Side-chain substitutions in a nanobody modelled against ribonuclease VapC

The site on VapC, a ribonuclease from Bacillota, poses a mixed chemical problem. Its helices expose aliphatic side chains among polar and charged ones, so a binder must cover nonpolar surface without stranding groups that need hydrogen bonds. Every structure and binding effect described here is predicted by computation, and none is measured.

Target sequence: MVMLDTNILVYAIRHPGDAINDVLAEHVANDICISSITYGELEYGVCKSSNPEQNRQALRQMLSGIPILDFDWRAAEHFGDIFADLERRDQRIGERDMLIAAHARSLGYTLVTNNTREFSRVDGLIVVDWLKRE

Starting nanobody sequence: QVQLVESGGGLVQAGGSLRLSCAASGYTSSIAVMGWFRQAPGKEREGVAAMFRLFGKTLYADSVKGRFTISRDKGKNTVYLQMDSLKPEDTATYYCAALLISADGTFSNHWGQGTQVTVSS

Predicted starting complex, target first:
Amino acid sequence: MVMLDTNILVYAIRHPGDAINDVLAEHVANDICISSITYGELEYGVCKSSNPEQNRQALRQMLSGIPILDFDWRAAEHFGDIFADLERRDQRIGERDMLIAAHARSLGYTLVTNNTREFSRVDGLIVVDWLKRE
Amino acid sequence: QVQLVESGGGLVQAGGSLRLSCAASGYTSSIAVMGWFRQAPGKEREGVAAMFRLFGKTLYADSVKGRFTISRDKGKNTVYLQMDSLKPEDTATYYCAALLISADGTFSNHWGQGTQVTVSS
Repeated sequence: MVMLDTNILVYAIRHPGDAINDVLAEHVANDICISSITYGELEYGVCKSSNPEQNRQALRQMLSGIPILDFDWRAAEHFGDIFADLERRDQRIGERDMLIAAHARSLGYTLVTNNTREFSRVDGLIVVDWLKRE
Repeated sequence: QVQLVESGGGLVQAGGSLRLSCAASGYTSSIAVMGWFRQAPGKEREGVAAMFRLFGKTLYADSVKGRFTISRDKGKNTVYLQMDSLKPEDTATYYCAALLISADGTFSNHWGQGTQVTVSS
């Protein structure tokens, strides 16, 4: 199982003929999920829009078949560890990114992101960039 | 901004067919969903069909399933609504709609001008 970060999900939504969709199809069976943190970032965009109820329904339909995993207390333990470690090394990343990294690491999932430089700072997290071919 | 231009409306006898087109232009890379709504006089606007860019999913209103087909032109931002077995109840103004999601996650909705479809008995 791989977890998509928010930027990769938005990119896939916006580029329906791109190589990313071919890679997603290769992993589609039951291998792809997103964090509820990622859903929350998209829900923020819905809530800001002029027609939130309609756009929420569209978002839910768009994501149908992609599991949205709850950020639980085990993920929260990983977040505390990641935050303290990166702060100690003066290598902090964005707070929402730390939550997503914590979630993926707590599940033992690979994180798919185009921001590998920052997410590779997280010890014990496997990251891949599916926007890069090969 | 995105502009949506509908075409293909008209008058048709019951049981006949029409094909609507919607061409999108402008900042089309942000388009996540394109689709069709309709509004009959004195009624609320209702969704008819939608095509999602993610995985190419399609949705239809129950009232048009099996009769209407949404499709797109590969490599272009044009969607089509093939309307077969038309009924007088399908008489309405048909609007193309697009849902845009920008790279920062901002949602916005855009509408075409509408095209009239009239189905006579």

Numbering is sequential along each chain and follows no antibody scheme. Mutations are always in the binder, and each variant is built on and compared with the incumbent, the best design so far.

(1) p.Leu54Pro in CDR2 with p.Ser102Phe in CDR3 may render the binder far less potent than the incumbent, the starting design. Binder Leu54 lies against target Ala12, Ile13 and Met62, whereas binder Ser102 only grazes target Val10 and Arg14. The variant cannot be placed reliably. Proline restricts the backbone and phenylalanine adds bulk, so either could be responsible.

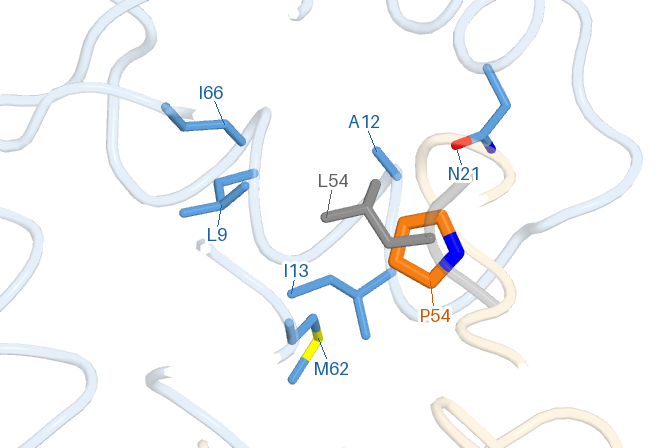
p.Leu54Pro near target Ala12, Ile13 and Met62, with the old side chain gray, the new one orange and target residues blue. In every panel, a dashed line is a polar contact in that particular model; only those that persist from model to model count as bonds in the text.

(2) The p.Ala103Gly mutant is expected to bind about as avidly as the incumbent. Both residues merely skirt target Val10 and Arg14, suggesting that this CDR3 methyl group contributes little. Alanine stays.

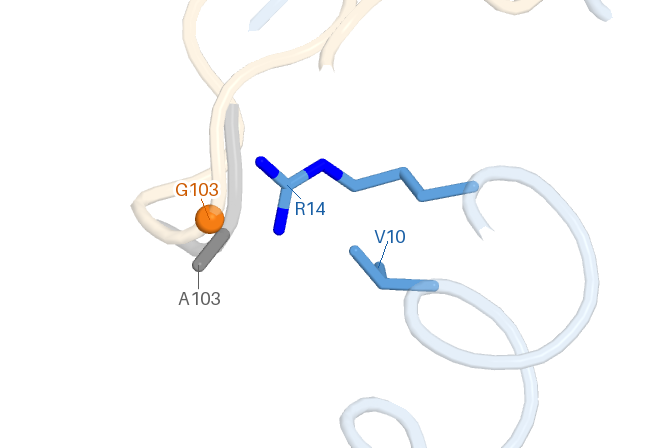
p.Ala103Gly with target Val10 and Arg14.

(3) Relative to the incumbent, p.Leu99Ser with p.Phe107Met, both in CDR3, makes the predicted interaction neither stronger nor weaker. Binder position 99 remains marginal to target Asn55 and Ala58. Binder Phe107 covers target Gly45, Val46, Asn55 and Leu59, of which methionine keeps only Asn55. Shifts elsewhere may compensate, as binder Tyr27 replaces Ser30 in hydrogen bonding to target Arg14. Neither mutation is kept.

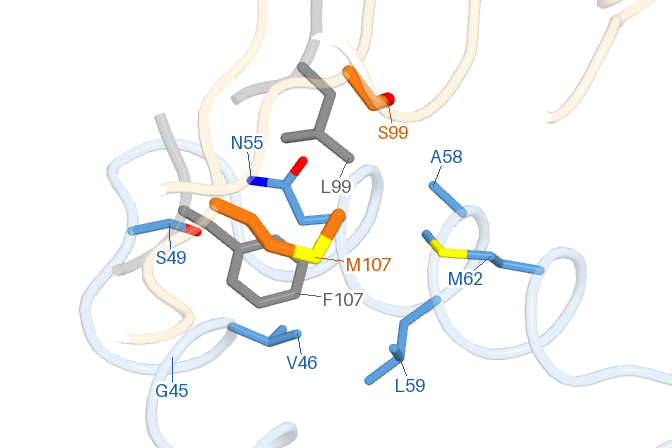
p.Phe107Met and p.Leu99Ser with target Gly45, Val46, Asn55, Ala58 and Leu59.

(4) For p.Phe55Tyr in CDR2 with p.Ile101Ser in CDR3, the computed binding verdict is strongly unfavorable. In the incumbent, binder Phe55 rests on target Leu24 and Ile66, while binder Ile101 contacts target Met62 and hydrogen-bonds to Arg14 through its backbone. No dependable complex emerges. Both mutations bring hydroxyls to nonpolar contacts, a plausible cost that cannot be apportioned between them.

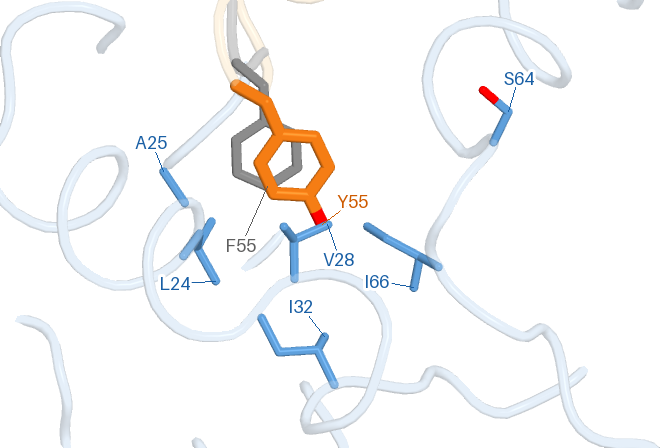
p.Phe55Tyr with target Leu24, Val28 and Ile66.

(5) With p.Leu54Tyr and p.Ser102Asp, the binder's predicted affinity falls. Tyrosine retains target Ile13 and Met62 but loses Ala12, and binder Lys57 loses its hydrogen bond to the target Met62 backbone. Aspartate stays peripheral, forming no salt bridge with target Arg14. The ring may fit less well than leucine, although its effect is not isolated.

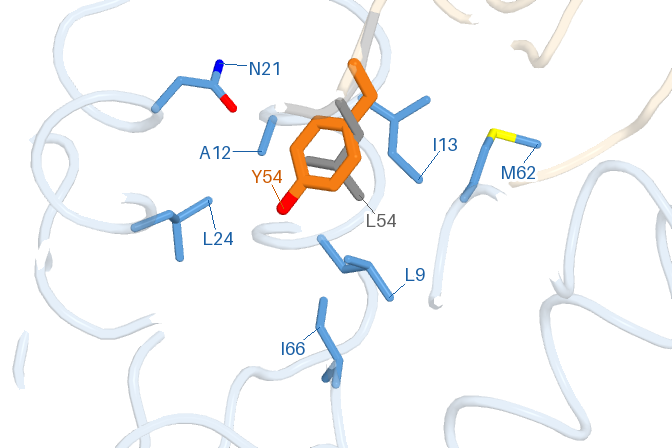
p.Leu54Tyr with target Ala12, Ile13 and Met62.

(6) p.Ser29Phe in CDR1 may render the binder less potent than the incumbent. Serine hardly reaches target Arg14, and phenylalanine only brushes Ile13 and Arg14, leaving the ring with little to cover. Binder Asp104 even gains a salt bridge with target Lys48, so the contacts do not explain the decline.

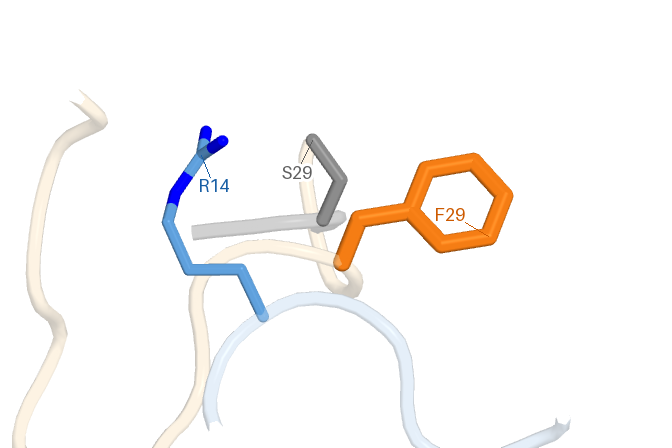
p.Ser29Phe with target Arg14.

(7) The p.Ser29Gly, p.Ile101Leu double mutant is predicted to bind much as the incumbent does. Glycine gives up a marginal contact. Leucine packs against target Ile13 in place of Met62 and loses the backbone hydrogen bond to Arg14, while binder Ser30 trades its own bond to Arg14 for packing. These exchanges appear to balance, and neither mutation is retained.

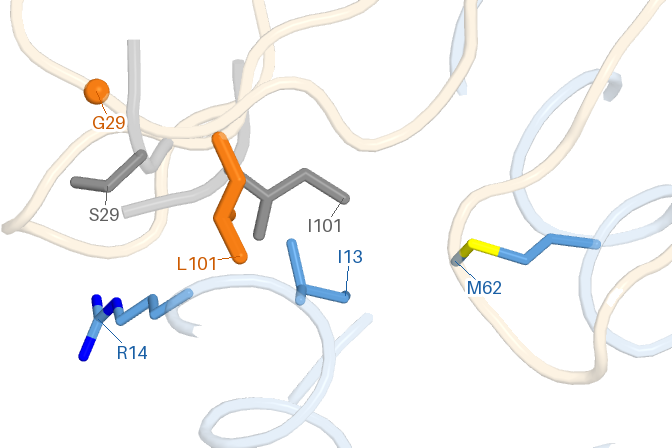
p.Ile101Leu and p.Ser29Gly with target Ile13, Arg14 and Met62.

(8) p.Phe107Leu leaves the modelled interaction about as strong as the incumbent's. Leucine preserves packing on target Gly45, Val46 and Asn55, though it falls short of Leu59. This patch therefore seems to accept a nonpolar side chain without an aromatic ring. Phenylalanine remains.

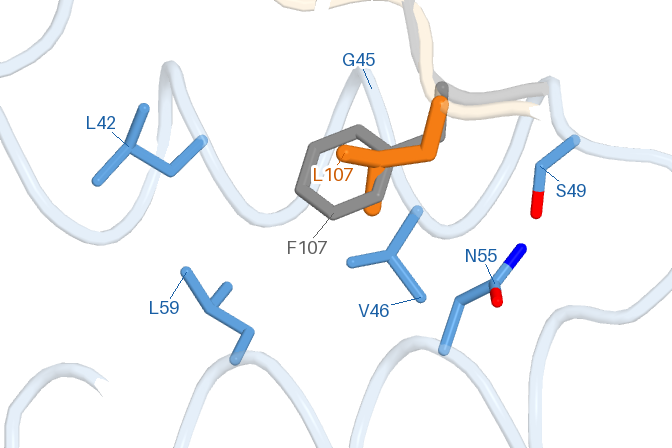
p.Phe107Leu with target Gly45, Val46, Asn55 and Leu59.

(9) For p.Arg53Leu with p.Lys57Arg, both in CDR2, the predicted verdict is neutral. Leucine meets target Pro16 as arginine did, suggesting that this contact needs no charge. Binder Arg57 preserves lysine's hydrogen bonds to the backbone of target Gln61, Met62 and Ser64, where carbonyls suit a cationic donor, but loses the additional bond to Ser64. The incumbent stands.

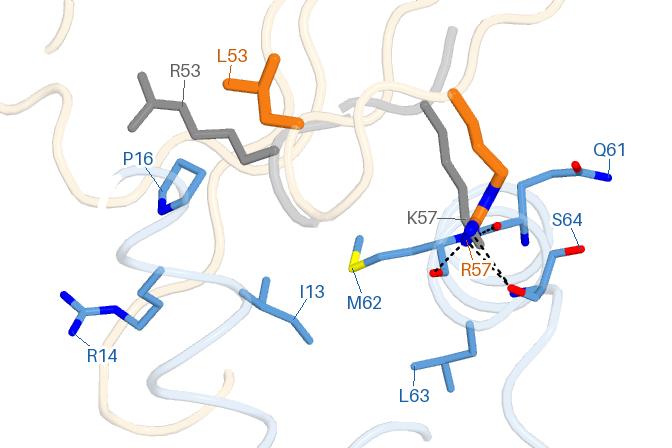
p.Lys57Arg and p.Arg53Leu with target Pro16, Gln61, Met62 and Ser64.

(10) When the binder is modified by p.Ala32Ser in CDR1, its computed affinity holds steady. Both small side chains sit at the fringe of target Ile13 and Met62, and the hydroxyl finds no partner there. The mutation is not adopted.

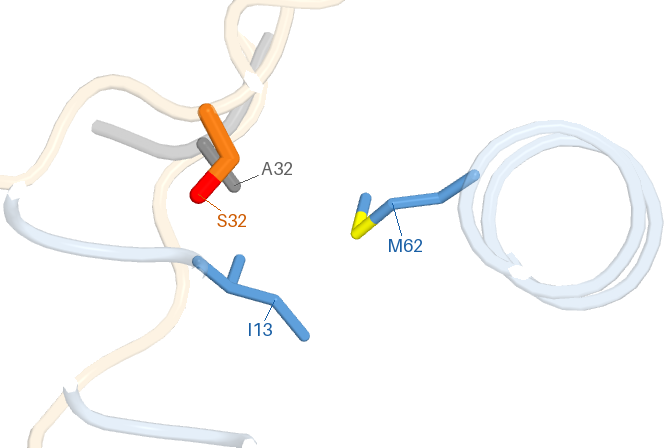
p.Ala32Ser with target Ile13 and Met62.

(11) p.Phe52Trp in CDR2 with p.Ala103Trp may render the binder much less potent than the incumbent. Binder Phe52 already fits against target Ala58, Gln61 and Met62, and binder Ala103 lies just off target Val10 and Arg14. The variant's placement is uncertain. Crowding by either indole is plausible but unproven.

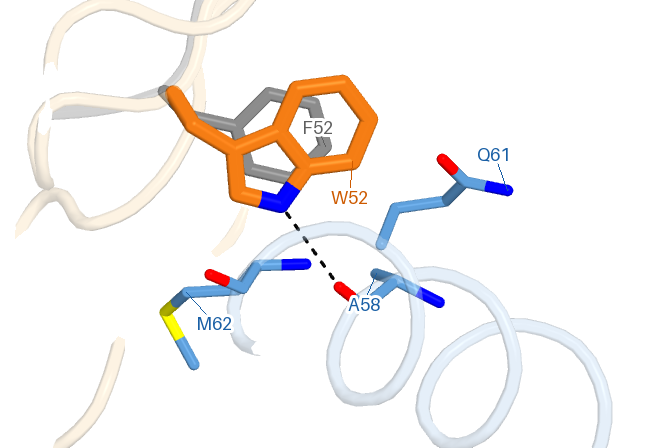
p.Phe52Trp with target Ala58, Gln61 and Met62.

(12) The mutant combining p.Ile31Trp in CDR1 with p.Leu54Tyr is expected to bind less avidly than the incumbent. Binder Ile31 has only glancing contact with target Ile13, whereas binder Leu54 packs on it. The new contacts cannot be assigned with confidence. Tyrosine at 54 again accompanies a loss, but again has a companion mutation.

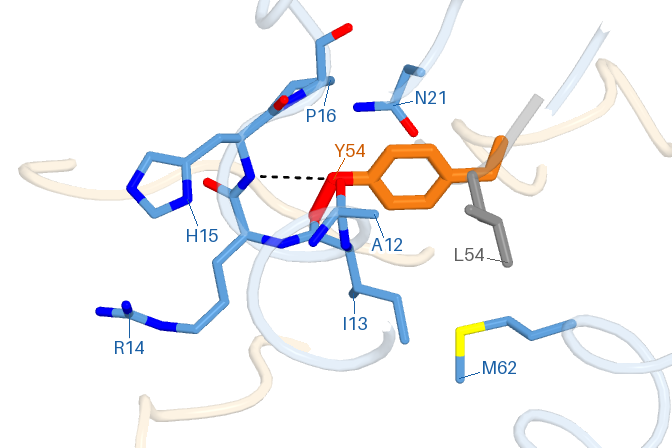
p.Leu54Tyr with target Ala12, Ile13 and Met62.

(13) Relative to the incumbent, p.Ala103Glu with p.Phe107His makes the predicted interaction far weaker. No trustworthy binding mode results, despite the nearness of target Arg14 to position 103. Histidine may be too polar for the target Val46 and Leu59 patch, consistent with the tolerance of leucine and methionine at 107, but glutamate could also be at fault.

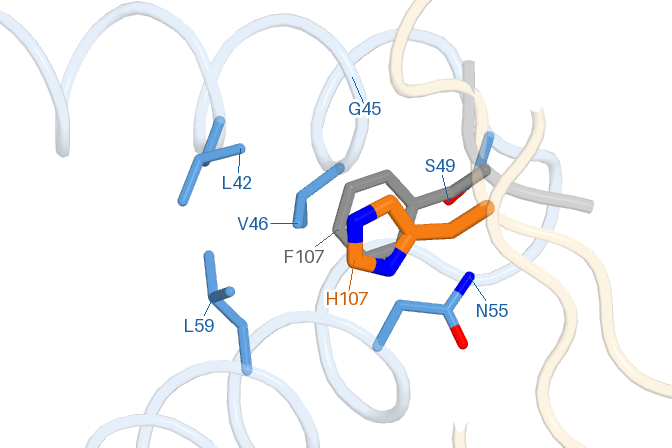
p.Phe107His with target Gly45, Val46, Asn55 and Leu59.

(14) For p.Ala32Phe with p.Arg53Ser, the computed verdict is favorable. Where alanine scarcely reached the target, binder Phe32 packs against target Ile13, Ala58, Leu59 and Met62. Binder Ser53 keeps the contact with target Pro16 and adds a hydrogen bond to the Ile13 backbone. Filling vacant nonpolar space is an attractive explanation, though either mutation may contribute. Both are carried forward in the new incumbent.

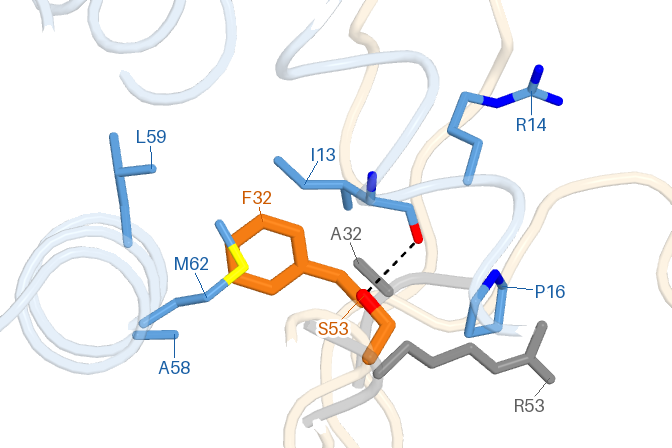
p.Ala32Phe and p.Arg53Ser with target Ile13, Pro16, Ala58, Leu59 and Met62.

(15) With p.Phe55Asp and p.Lys57Glu, predicted affinity falls sharply. In the incumbent, binder Phe55 covers target Leu24, Ala25, Val28 and Ile66, and binder Lys57 hydrogen-bonds to target Gln61 and Ser64. The variant has no reliable orientation. Both changes look costly, since aspartate would face hydrocarbon and glutamate cannot donate hydrogen bonds to backbone carbonyls.

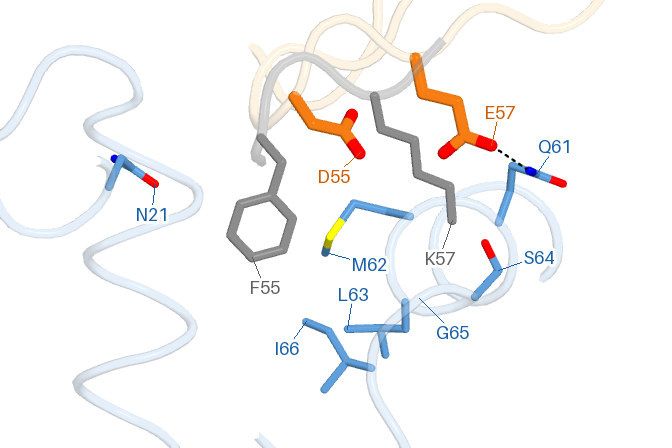
p.Lys57Glu and p.Phe55Asp with target Gln61, Ser64 and Ile66.

(16) p.Phe32Leu may leave the binder about as potent as the incumbent. Leucine holds target Ile13 and Met62 but releases Ala58 and Leu59, while binder Leu54 gains packing on target Leu9 and Ile13. Binder Ser53 loses its bond to the target Ile13 backbone, which thus seems dispensable. Aliphatic bulk appears sufficient at 32, but phenylalanine is kept.

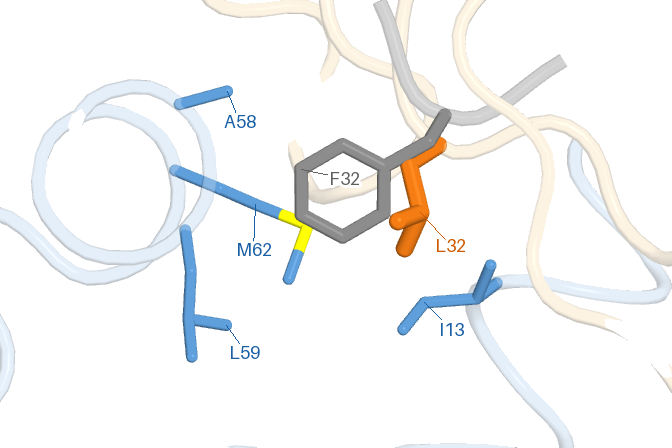
p.Phe32Leu with target Ile13, Ala58, Leu59 and Met62.

(17) The p.Val33Ala mutant, altered in CDR1, is predicted to bind more avidly than the incumbent. Valine just brushes target Ala58, and alanine makes no consistent contact, so the benefit is probably indirect. Binder Leu54 gains target Leu9 and Ile13, and binder Phe55 reaches target Leu4, although binder Ser30 and Ser53 lose hydrogen bonds to the target backbone. The smaller residue may let CDR2 settle more closely, but similar Leu54 gains brought no benefit in variant 16. This variant becomes the incumbent.

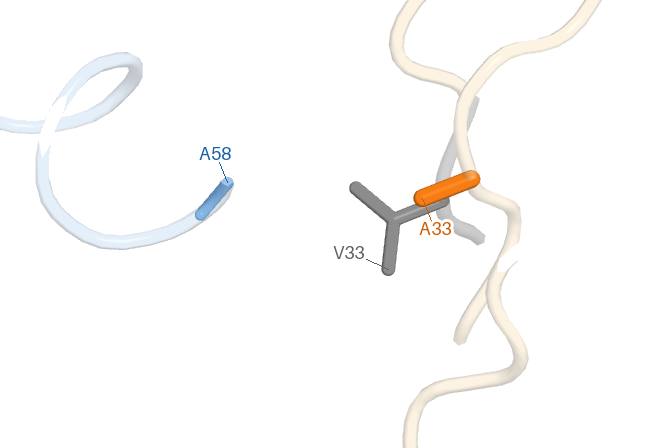
p.Val33Ala with target Ala58.

(18) Relative to the incumbent, p.Ser53Ile with p.Leu54Ile makes the modelled interaction weaker. Binder Ser53 now only skims target Asn21, whereas Ile53 packs on target Pro16. Binder Ile54 keeps target Ala12, Ile13 and Met62 but loses Leu9. Branching nearer the backbone may limit its reach, though the mutations are not separated. Neither is kept.

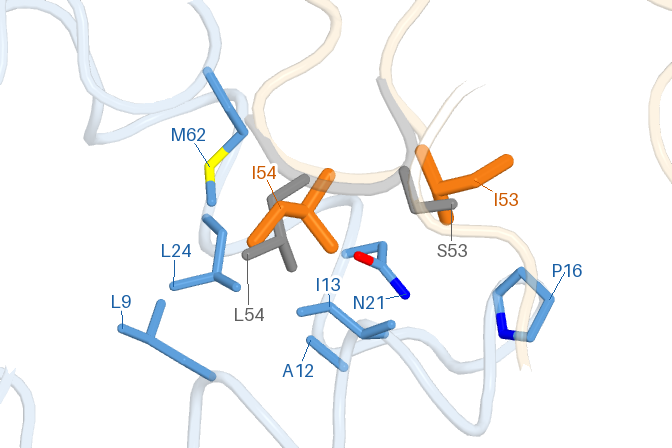
p.Leu54Ile and p.Ser53Ile with target Leu9, Ile13, Pro16 and Met62.

The best design overall is variant 17, carrying p.Ala32Phe, p.Val33Ala and p.Arg53Ser. It is predicted to bind far better than the starting design, with moderate confidence in the modelled interface.

Final nanobody sequence: QVQLVESGGGLVQAGGSLRLSCAASGYTSSIFAMGWFRQAPGKEREGVAAMFSLFGKTLYADSVKGRFTISRDKGKNTVYLQMDSLKPEDTATYYCAALLISADGTFSNHWGQGTQVTVSS

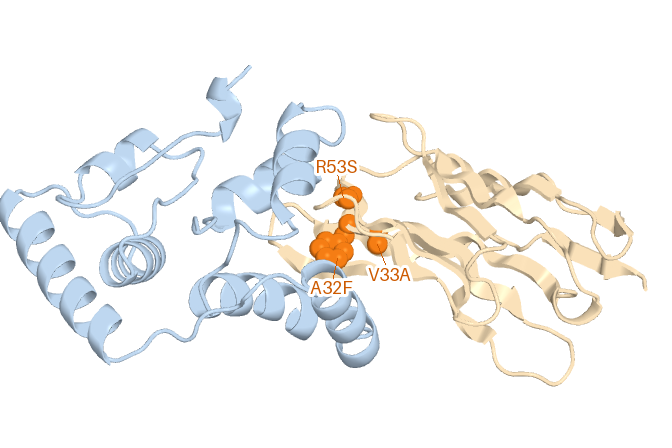
The final complex, with the target pale blue, the binder pale orange and side chains that differ from the start as orange spheres.

The predictions favor a nonpolar core around target Ile13 and Met62, supplied by phenylalanine or leucine at binder position 32, phenylalanine at 52 and leucine at 54. Binder Phe55 extends this core toward target Leu4, Leu9, Leu24, Val28 and Ile66, and a small alanine at 33 seems to help indirectly. Position 107 suits a nonpolar side chain near target Gly45, Val46 and Asn55.

At the rim, the predictions favor lysine or arginine at binder position 57, facing the backbone around target Ser64, and accommodate serine at 53. The final model also pairs binder Lys74 with target Asp22, binder Asp104 with target Lys48, binder Asn109 with target Asn55, and the CDR3 backbone with target Arg14, although these contacts are not tested individually.

Phenylalanine at binder position 29 is disfavored on its own. On the weaker evidence of paired mutations, the predictions also argue against replacing Leu54, adding polarity at 55, 101 or 107, placing an acid at 57 or 103, and introducing tryptophan at 31, 52 or 103.